The surface of SoxR that this nanobody covers is a largely nonpolar patch, formed by two helices and the loop between them, with charged side chains at its rim. SoxR is a bacterial redox-sensitive transcriptional activator, here from the Terrabacteria group. All structures and outcomes are computed rather than measured, with changes in binding reflecting how a model rates each variant's interface.

Target sequence: MPQIPEKIHELTVGQVAARSGAAVSALHFYESKGLISSRRTAGNQRRYSRDTLRRVAFVRAAQRVGIPLATIRAALAELPEERTP

Starting nanobody sequence: QVQLVESGGGLVQAGGSLRLSCTASGYGFIIELMAWYRQAPGKERELVAAIFRHGTTYYADSVKGRFTISRDNTKNTVSLQMDSLKPEDTAVYYCNAIGYRPGSDGYYIFWGQGTQVTVSS

Modelled complex:
Amino acid sequence: MPQIPEKIHELTVGQVAARSGAAVSALHFYESKGLISSRRTAGNQRRYSRDTLRRVAFVRAAQRVGIPLATIRAALAELPEERTP
Amino acid sequence: QVQLVESGGGLVQAGGSLRLSCTASGYGFIIELMAWYRQAPGKERELVAAIFRHGTTYYADSVKGRFTISRDNTKNTVSLQMDSLKPEDTAVYYCNAIGYRPGSDGYYIFWGQGTQVTVSS
Repeated sequence: MPQIPEKIHELTVGQVAARSGAAVSALHFYESKGLISSRRTAGNQRRYSRDTLRRVAFVRAAQRVGIPLATIRAALAELPEERTP
Repeated sequence: QVQLVESGGGLVQAGGSLRLSCTASGYGFIIELMAWYRQAPGKERELVAAIFRHGTTYYADSVKGRFTISRDNTKNTVSLQMDSLKPEDTAVYYCNAIGYRPGSDGYYIFWGQGTQVTVSS
């Protein structure tokens, strides 16, 4: 049987919010600034990879210490997208 | 659990140079970001420069071309070479690190105690 990891590993915005501690509005803001990304389902619902949890955790830590969003975005662009467990 | 120890501060005349150093010590952490912040009396703390583990850097506009940040990932040491110093660079300089433990659910923020840099005119 083939592995079907993507649907099992995809998260809703509510699941990302619950696990990251970020408000849904913050997640939409991060997406609008290119810090995280999603795909859309047939029902026009956002879905996020598990890698998004680590990206959100980093963004929140860096913001707390005053790192500009543009700098955070540049740093995230250098991170391997599939290197996180 | 991670300690940051700064060194290299002191008194220097305008136009001079100083090199700050900071080592992050602590077992089990991967340090993703190291940075220098500064705070002058009566002013807000400001980010001076940052360097990520993979080498991306950032500099505040006020220090571009004069300051250089560098990092040794083997020792978890960050350095700030400060050239062409001006009296307005006078401040307490703080080392900062953001890191995580493999298998943990978040990132941790660490700060040093600060080192004084005084630039006389």

Numbering is sequential along each chain. Initially, the binder's CDR3 lies along the target helix running from Arg54 to Val65, CDR2 meets the helix bearing Thr71 and Ala75, and the framework covers target Val65 and Ile67. Each candidate carries substitutions in the binder and is compared with the working design, the best obtained up to that point.

The first candidate is Thr56→Ile/Ile98→Ser. Thr56 in CDR2 grazes target Glu78, while Ile98 in CDR3 rests on target Ala61 and Ala62. With these substitutions, predicted affinity falls. Ile56 reaches target Ala74, Ala75 and Glu78, but Ser98 only brushes Ala61, and binder Ile109 and Trp111 leave target Val65. A small polar residue probably covers the nonpolar helix face poorly.

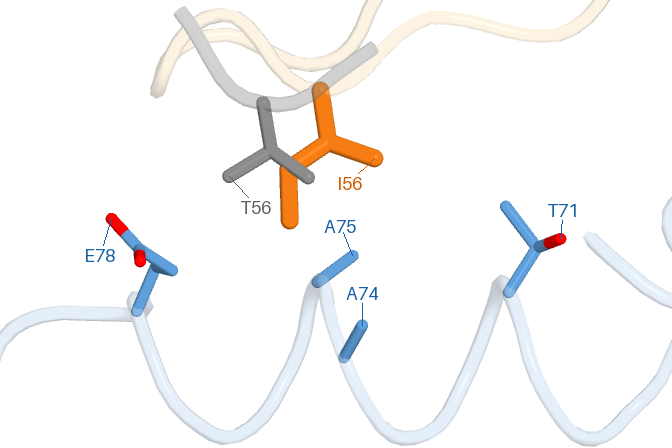
Thr56→Ile near target Ala74, Ala75 and Glu78, with the old side chain gray, the new one orange and target residues blue. Each close-up shows one of several predicted models, with close polar atoms joined by dashes; the text goes by what most predictions agree on, which may be fewer bonds.

Phe52→Tyr/Tyr107→Arg alters a CDR2 ring lying on target Phe58, Thr71 and Ala75, and a CDR3 ring on Ala57 and Phe58. The computed effect is neutral. Tyr52 keeps the same partners, whereas Arg107 retains only Ala57, suggesting that the second ring is dispensable.

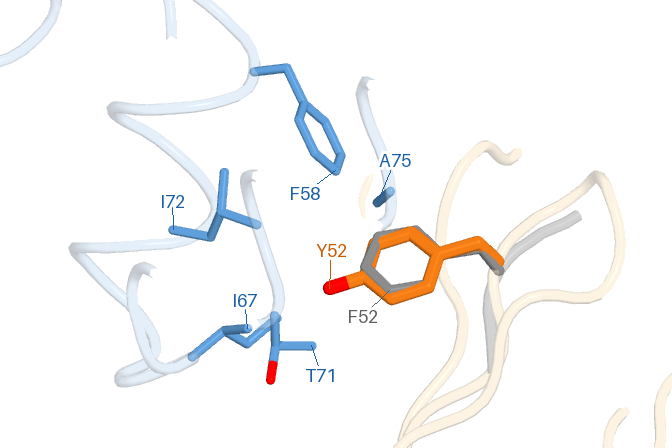
Phe52→Tyr near target Phe58, Thr71 and Ala75.

In Tyr58→His/Tyr100→Arg, the outgoing tyrosines contact target Pro68 and Thr71 from CDR2, and target Arg54 from CDR3, respectively. The predicted outcome is a gain of affinity, and this becomes the working design. His58 keeps both contacts and adds a hydrogen bond to Thr71. Arg100 lies against Arg54 despite their like charges, while binder Asp105 gains a salt bridge to target Arg50. The new polar bonds may explain the gain, but neither substitution is isolated.

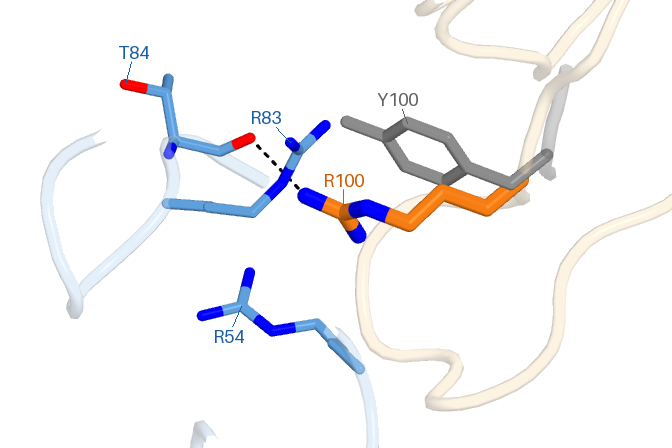
Tyr100→Arg near target Arg54, Arg83 and Thr84.

Thr56→Ala/Arg100→Ile replaces a threonine skimming target Ala75 and Glu78, and the arginine beside target Arg54. In the modelled complex, this variant binds about as favorably as the working design. Ala56 contacts Ala75 and Ile100 contacts Arg54. Removing the like-charge pairing brings no net benefit, so it may cost little.

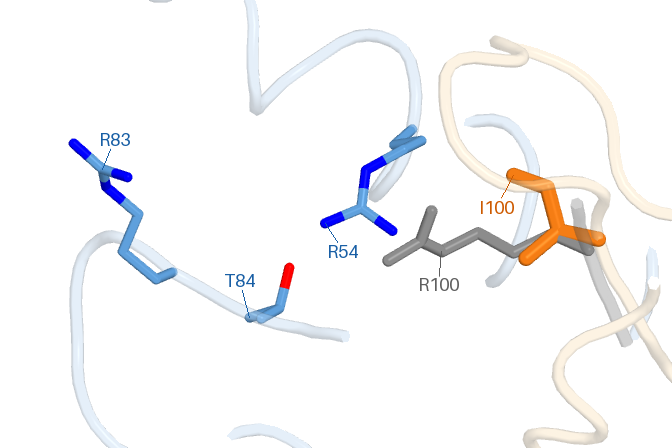
Arg100→Ile near target Arg54 and Thr84.

Ile30→Phe/Tyr107→Phe changes a CDR1 residue with no stable target contact and the ring now lying on target Arg54, Ala57 and Phe58. The variant is expected to bind about equally well. Phe30 also lacks a partner and Phe107 preserves all three, so the tyrosine hydroxyl appears unnecessary.

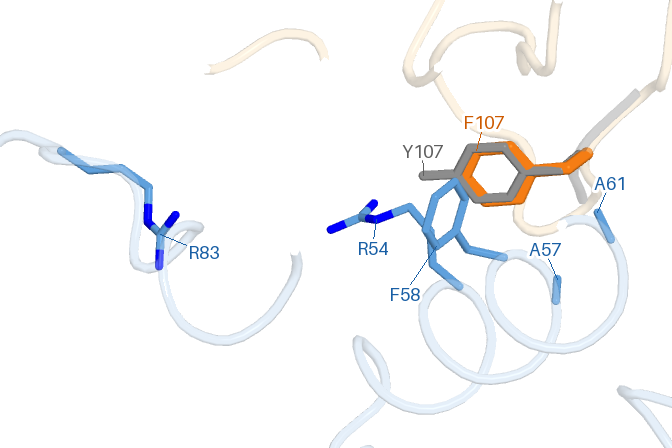
Tyr107→Phe near target Arg54, Ala57 and Phe58.

Thr56→Val/Tyr107→Glu revisits the light contact with target Ala75 and Glu78, along with the same CDR3 ring. When both enter the binder, predicted affinity drops. Val56 sits more fully on Ala75 and Glu78, while Glu107 lies over target Ala57, Phe58 and Ala61 without reaching Arg54. A carboxylate on this nonpolar face plausibly sheds water without compensation.

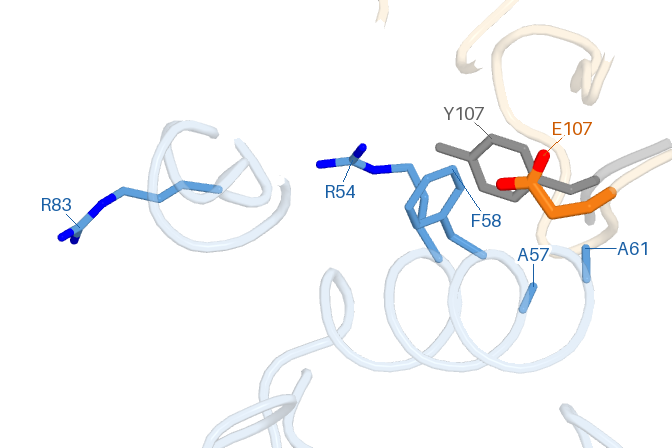
Tyr107→Glu near target Ala57, Phe58 and Ala61.

Tyr107→Leu/Ile109→Val pairs replacement of that ring with shortening of a CDR3 isoleucine that spans target Ala61, Arg64 and Val65. The computed effect is strongly unfavorable. Leu107 touches Ala57 and Ala61, Val109 keeps only Arg64, and the binder shifts on the target. Thinner coverage of the helix may unsettle the pose.

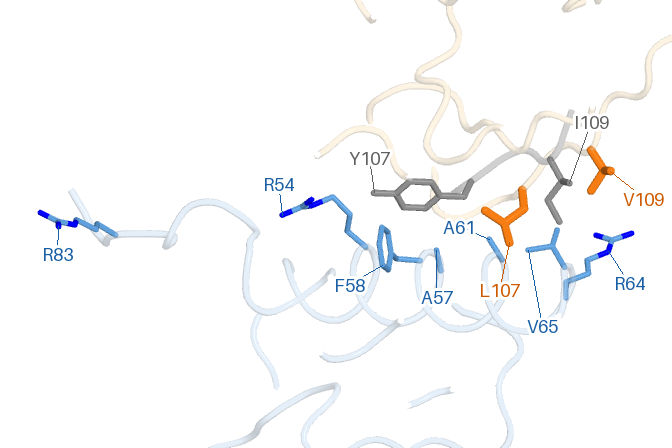
Tyr107→Leu/Ile109→Val near target Ala57, Ala61, Arg64 and Val65.

Phe52→Tyr/Ile98→Thr involves the ring on target Phe58, Thr71 and Ala75, and the isoleucine now touching Phe58, Ala61 and Ala62. The prediction is a large loss of affinity. No reliable pose emerges, so contacts cannot be assigned. Since Tyr52 was tolerated earlier, suspicion falls on the smaller, more polar residue at 98.

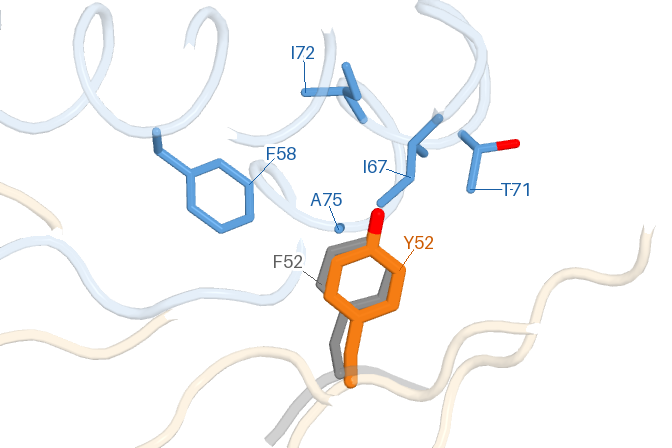
Phe52→Tyr near target Phe58, Thr71 and Ala75.

In Leu33→Phe/Ser104→Thr, the CDR1 leucine contacts target Ile67 and the CDR3 serine grazes target Arg54. As modelled, this variant binds less favorably than the working design. Phe33 still meets Ile67, but Thr104 has no stable partner, and binder Glu32 loses target Phe58 and Leu79. The bulkier ring may displace its neighbor.

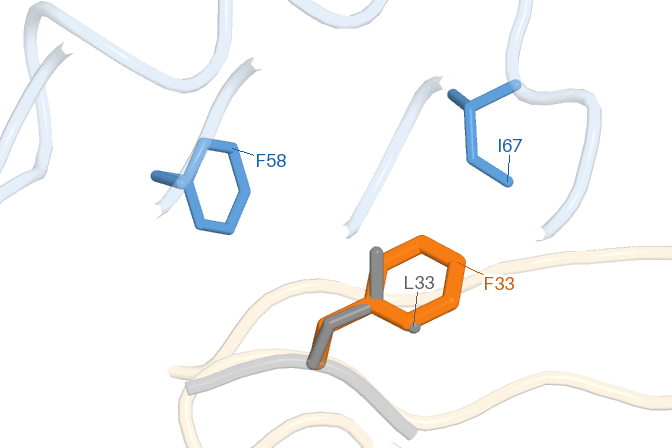
Leu33→Phe near target Phe58 and Ile67.

Glu32→Gly/Thr56→Val removes a CDR1 carboxylate lying against target Phe58 and Leu79 and replaces the threonine beside Ala75 and Glu78. This variant is expected to bind better, and it becomes the working design. Gly32 only skims target Pro85, while Val56 settles on Ala75 and Glu78. Binder Arg53 and His54 now reach Pro85, and Ser104 forms a backbone hydrogen bond with target Arg54. Removing a charge from nonpolar surroundings may help and make room for the target's terminal segment, although valine's share is unresolved.

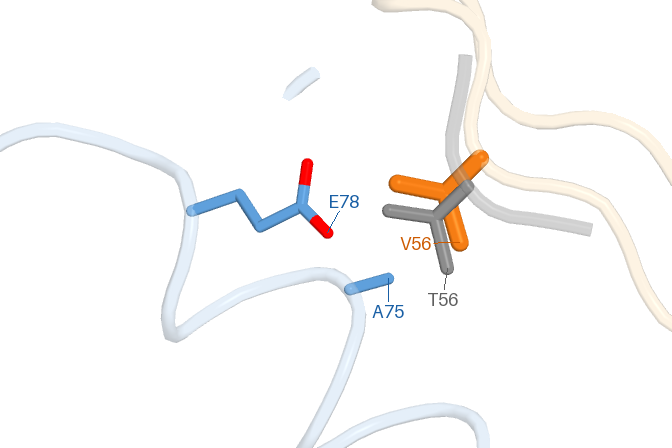
Thr56→Val near target Ala75 and Glu78.

Phe52→Tyr/Asp105→Glu changes the ring on target Phe58, Thr71 and Ala75, and a CDR3 aspartate that now touches target Leu53 and forms a salt bridge with Arg54. With this pair, predicted affinity declines. Tyr52 loses Thr71, Glu105 pairs with target Arg19 instead, and binder His54 loses its hydrogen bond to the target Ala75 backbone. Either enlargement could disturb the fit.

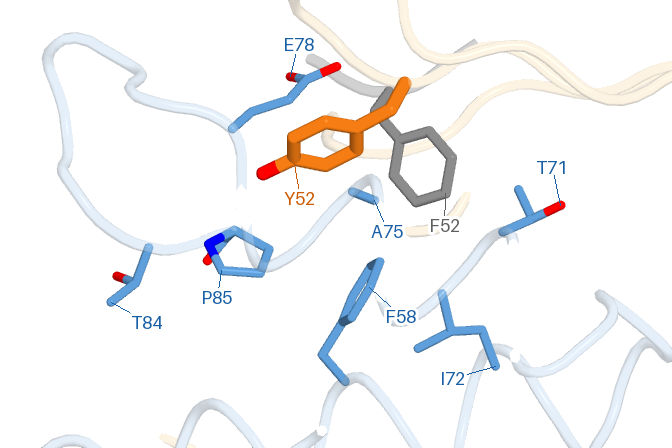
Phe52→Tyr near target Phe58, Thr71 and Ala75.

Phe29→Trp/Tyr107→Ser alters a CDR1 residue without stable contacts and the tyrosine on target Arg54, Ala57 and Phe58, which now also hydrogen-bonds to Thr84. The computed verdict is neutral. Trp29 finds no partner and Ser107 touches only Ala57. The ring's contacts apparently contribute little, though a new salt bridge from binder Asp105 to target Arg19 may compensate.

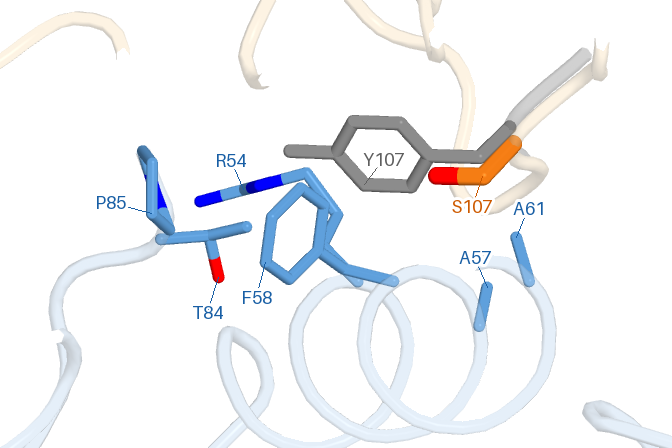
Tyr107→Ser near target Arg54, Ala57, Phe58 and Thr84.

Phe52→Asn/Arg100→Gln replaces the ring on target Phe58, Thr71 and Ala75, and the arginine against target Arg54. A large loss of affinity is predicted. Gln100 keeps Arg54, but Asn52 merely brushes target Ala74 and Ala75, the pose shifts, and binder Leu47 leaves target Ile67. Because position 100 tolerated isoleucine, losing the ring that bridges both helices is the likelier cause.

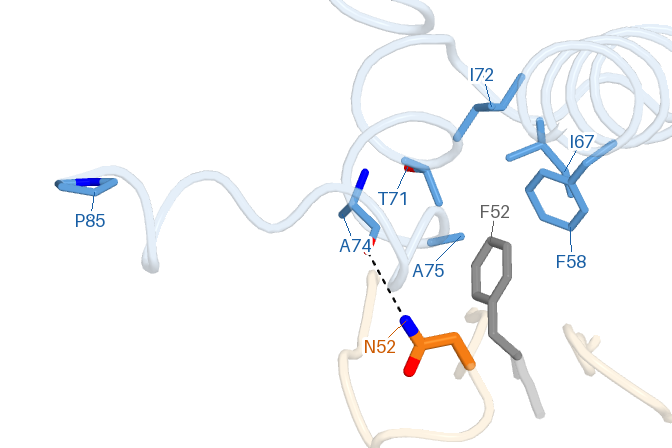
Phe52→Asn near target Phe58, Thr71, Ala74 and Ala75.

Arg53→Lys/Tyr107→Ser changes the CDR2 arginine on target Pro85 and again removes the tyrosine over target Arg54, Ala57 and Phe58. In the model, it binds about as favorably as the working design. Lys53 keeps Pro85 and Ser107 keeps Ala57. Binder Ser104 and Asp105 lose their polar bonds to target Arg54, suggesting that these are not essential.

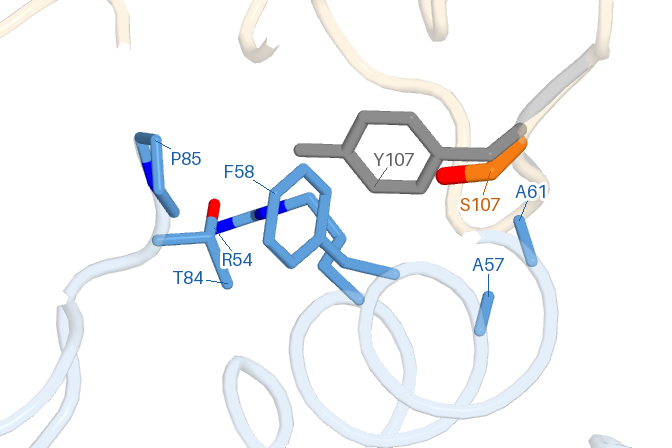
Tyr107→Ser near target Arg54, Ala57 and Phe58.

His54→Tyr/Tyr107→Glu replaces that tyrosine and a CDR2 histidine that hydrogen-bonds to the target Ala75 backbone while contacting Ala75, Leu79 and Pro85. The variant is expected to bind worse. Tyr54 lies on target Leu79 and Pro80 without the hydrogen bond, and Glu107 again sits on Ala57 and Phe58. Both the lost bond and the poorly placed charge may contribute.

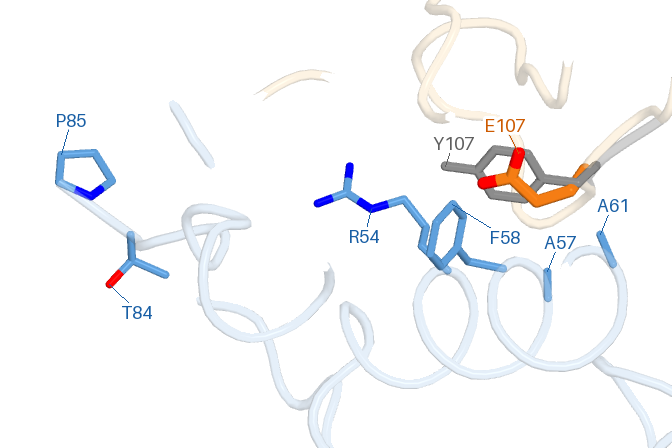
Tyr107→Glu near target Ala57 and Phe58.

His58→Pro/Gly103→Pro affects the histidine that contacts target Pro68 and hydrogen-bonds to Thr71, and a CDR3 glycine grazing target Arg54. Introducing both lowers predicted affinity. Pro58 touches Thr71 without a hydrogen bond, Pro103 has no stable contact, and binder His54 leaves target Ala75. Proline's constrained backbone may distort either loop.

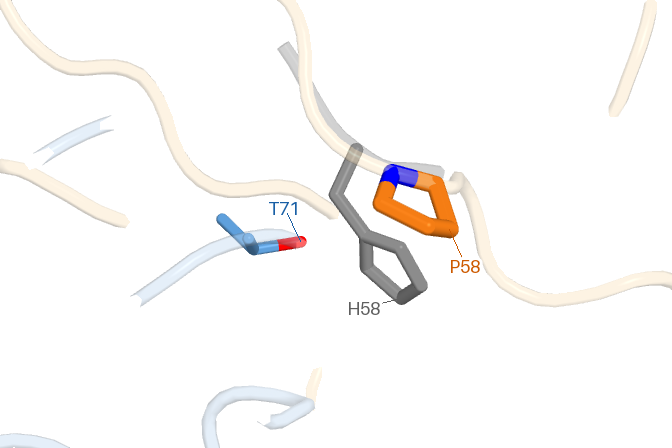
His58→Pro near target Thr71, with the old binder laid onto the new pose.

Arg53→Leu/Tyr107→Ser removes the arginine on target Pro85 together with the tyrosine spanning target Arg54, Ala57, Phe58 and Thr84. The computed effect is neutral. Binder Leu53 only grazes Pro85 and Ser107 retains Ala57, but binder Ile30 and Arg100 now reach Pro85, and Arg100 hydrogen-bonds to the Thr84 backbone. Contacts with the target's terminal segment seem interchangeable.

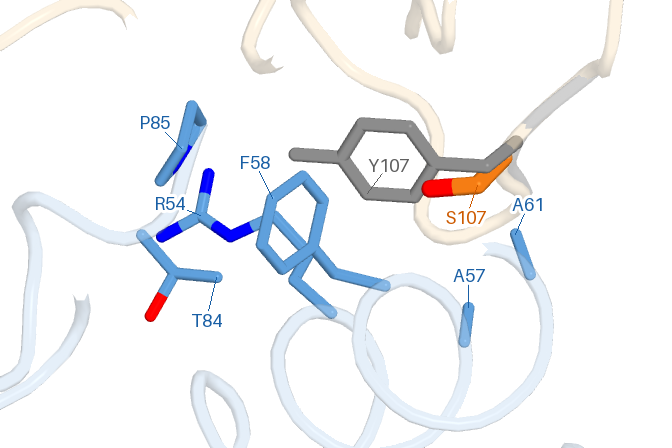
Tyr107→Ser near target Ala57, Thr84 and Pro85.

In Arg100→Glu/Tyr107→Leu, both outgoing residues touch target Arg54, and the tyrosine also meets Ala57, Phe58 and Thr84. The predicted outcome is a large loss of affinity. Glu100 hydrogen-bonds to Thr84 instead of pairing with Arg54, Leu107 lies on Ala57, Phe58 and Ala61, and binder Ile98 loses target Phe58. The contacts do not readily explain so large a loss, but Leu107 has now accompanied two.

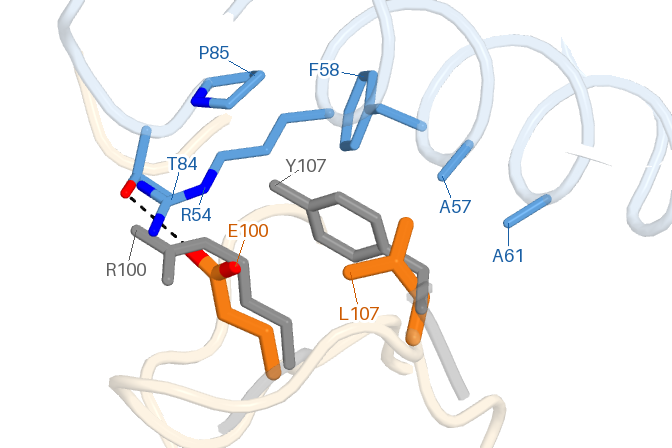
Arg100→Glu/Tyr107→Leu near target Arg54, Ala57, Phe58 and Thr84.

Ile98→Phe/Asp105→Tyr replaces the isoleucine on target Phe58, Ala61 and Ala62, and the aspartate paired with target Arg54. The modelled variant binds far less favorably than the working design. Phe98 meets Ala61 and Val65, while Tyr105 touches target Leu53 and Arg54 without a salt bridge. The pose shifts, and binder Leu33, Leu47 and Phe52 each lose a contact, probably because a ring at 98 crowds the center.

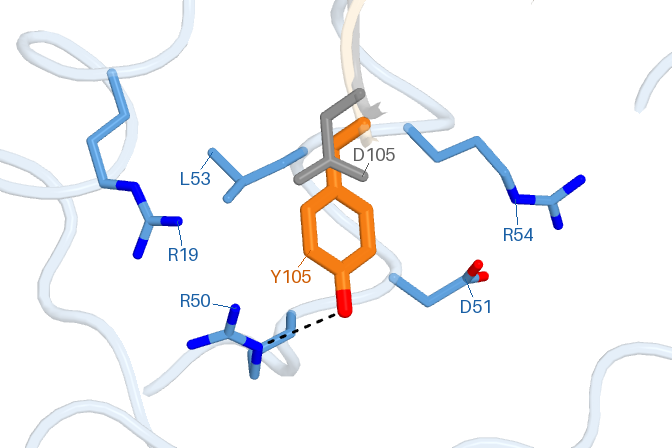
Asp105→Tyr near target Leu53 and Arg54.

The best design overall carries Glu32→Gly/Thr56→Val/Tyr58→His/Tyr100→Arg. It is predicted to bind far better than the starting nanobody, and its interface is modelled with confidence.

Final nanobody sequence: QVQLVESGGGLVQAGGSLRLSCTASGYGFIIGLMAWYRQAPGKERELVAAIFRHGVTHYADSVKGRFTISRDNTKNTVSLQMDSLKPEDTAVYYCNAIGRRPGSDGYYIFWGQGTQVTVSS

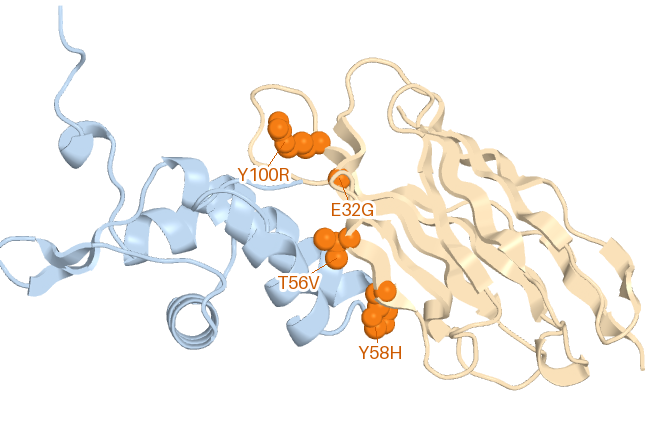
The whole final complex, with the target pale blue, the binder pale orange and side chains that differ from the start as orange spheres.

Because substitutions come in pairs, preferences at single positions remain inferences. The predictions favor a closely fitted nonpolar center: an aromatic ring at binder position 52 across target Phe58, Thr71 and Ala75, isoleucine at 98 over Ala61 and Ala62, isoleucine at 109 against Val65, and leucine at 33 on Phe58 and Ile67. Framework Tyr37, Leu47 and Trp111, never varied, complete the cover of target Val65 and Ile67. Around this center, the favored arrangement has histidines at binder 54 and 58, hydrogen-bonding to the target Ala75 backbone and Thr71, with glycine at 32, valine at 56 and aspartate at 105 near the target's arginines.

Binder positions 29, 30 and 53 appear permissive, 100 accepts arginine or isoleucine, and 107 accepts tyrosine, phenylalanine, arginine or serine. The predictions argue against glutamate or leucine at 107, a smaller polar residue or a ring at 98, loss of the ring at 52, and the paired prolines at 58 and 103. Above all, they favor keeping the central packing intact, since every modelled shift of the pose comes with a large predicted loss of affinity.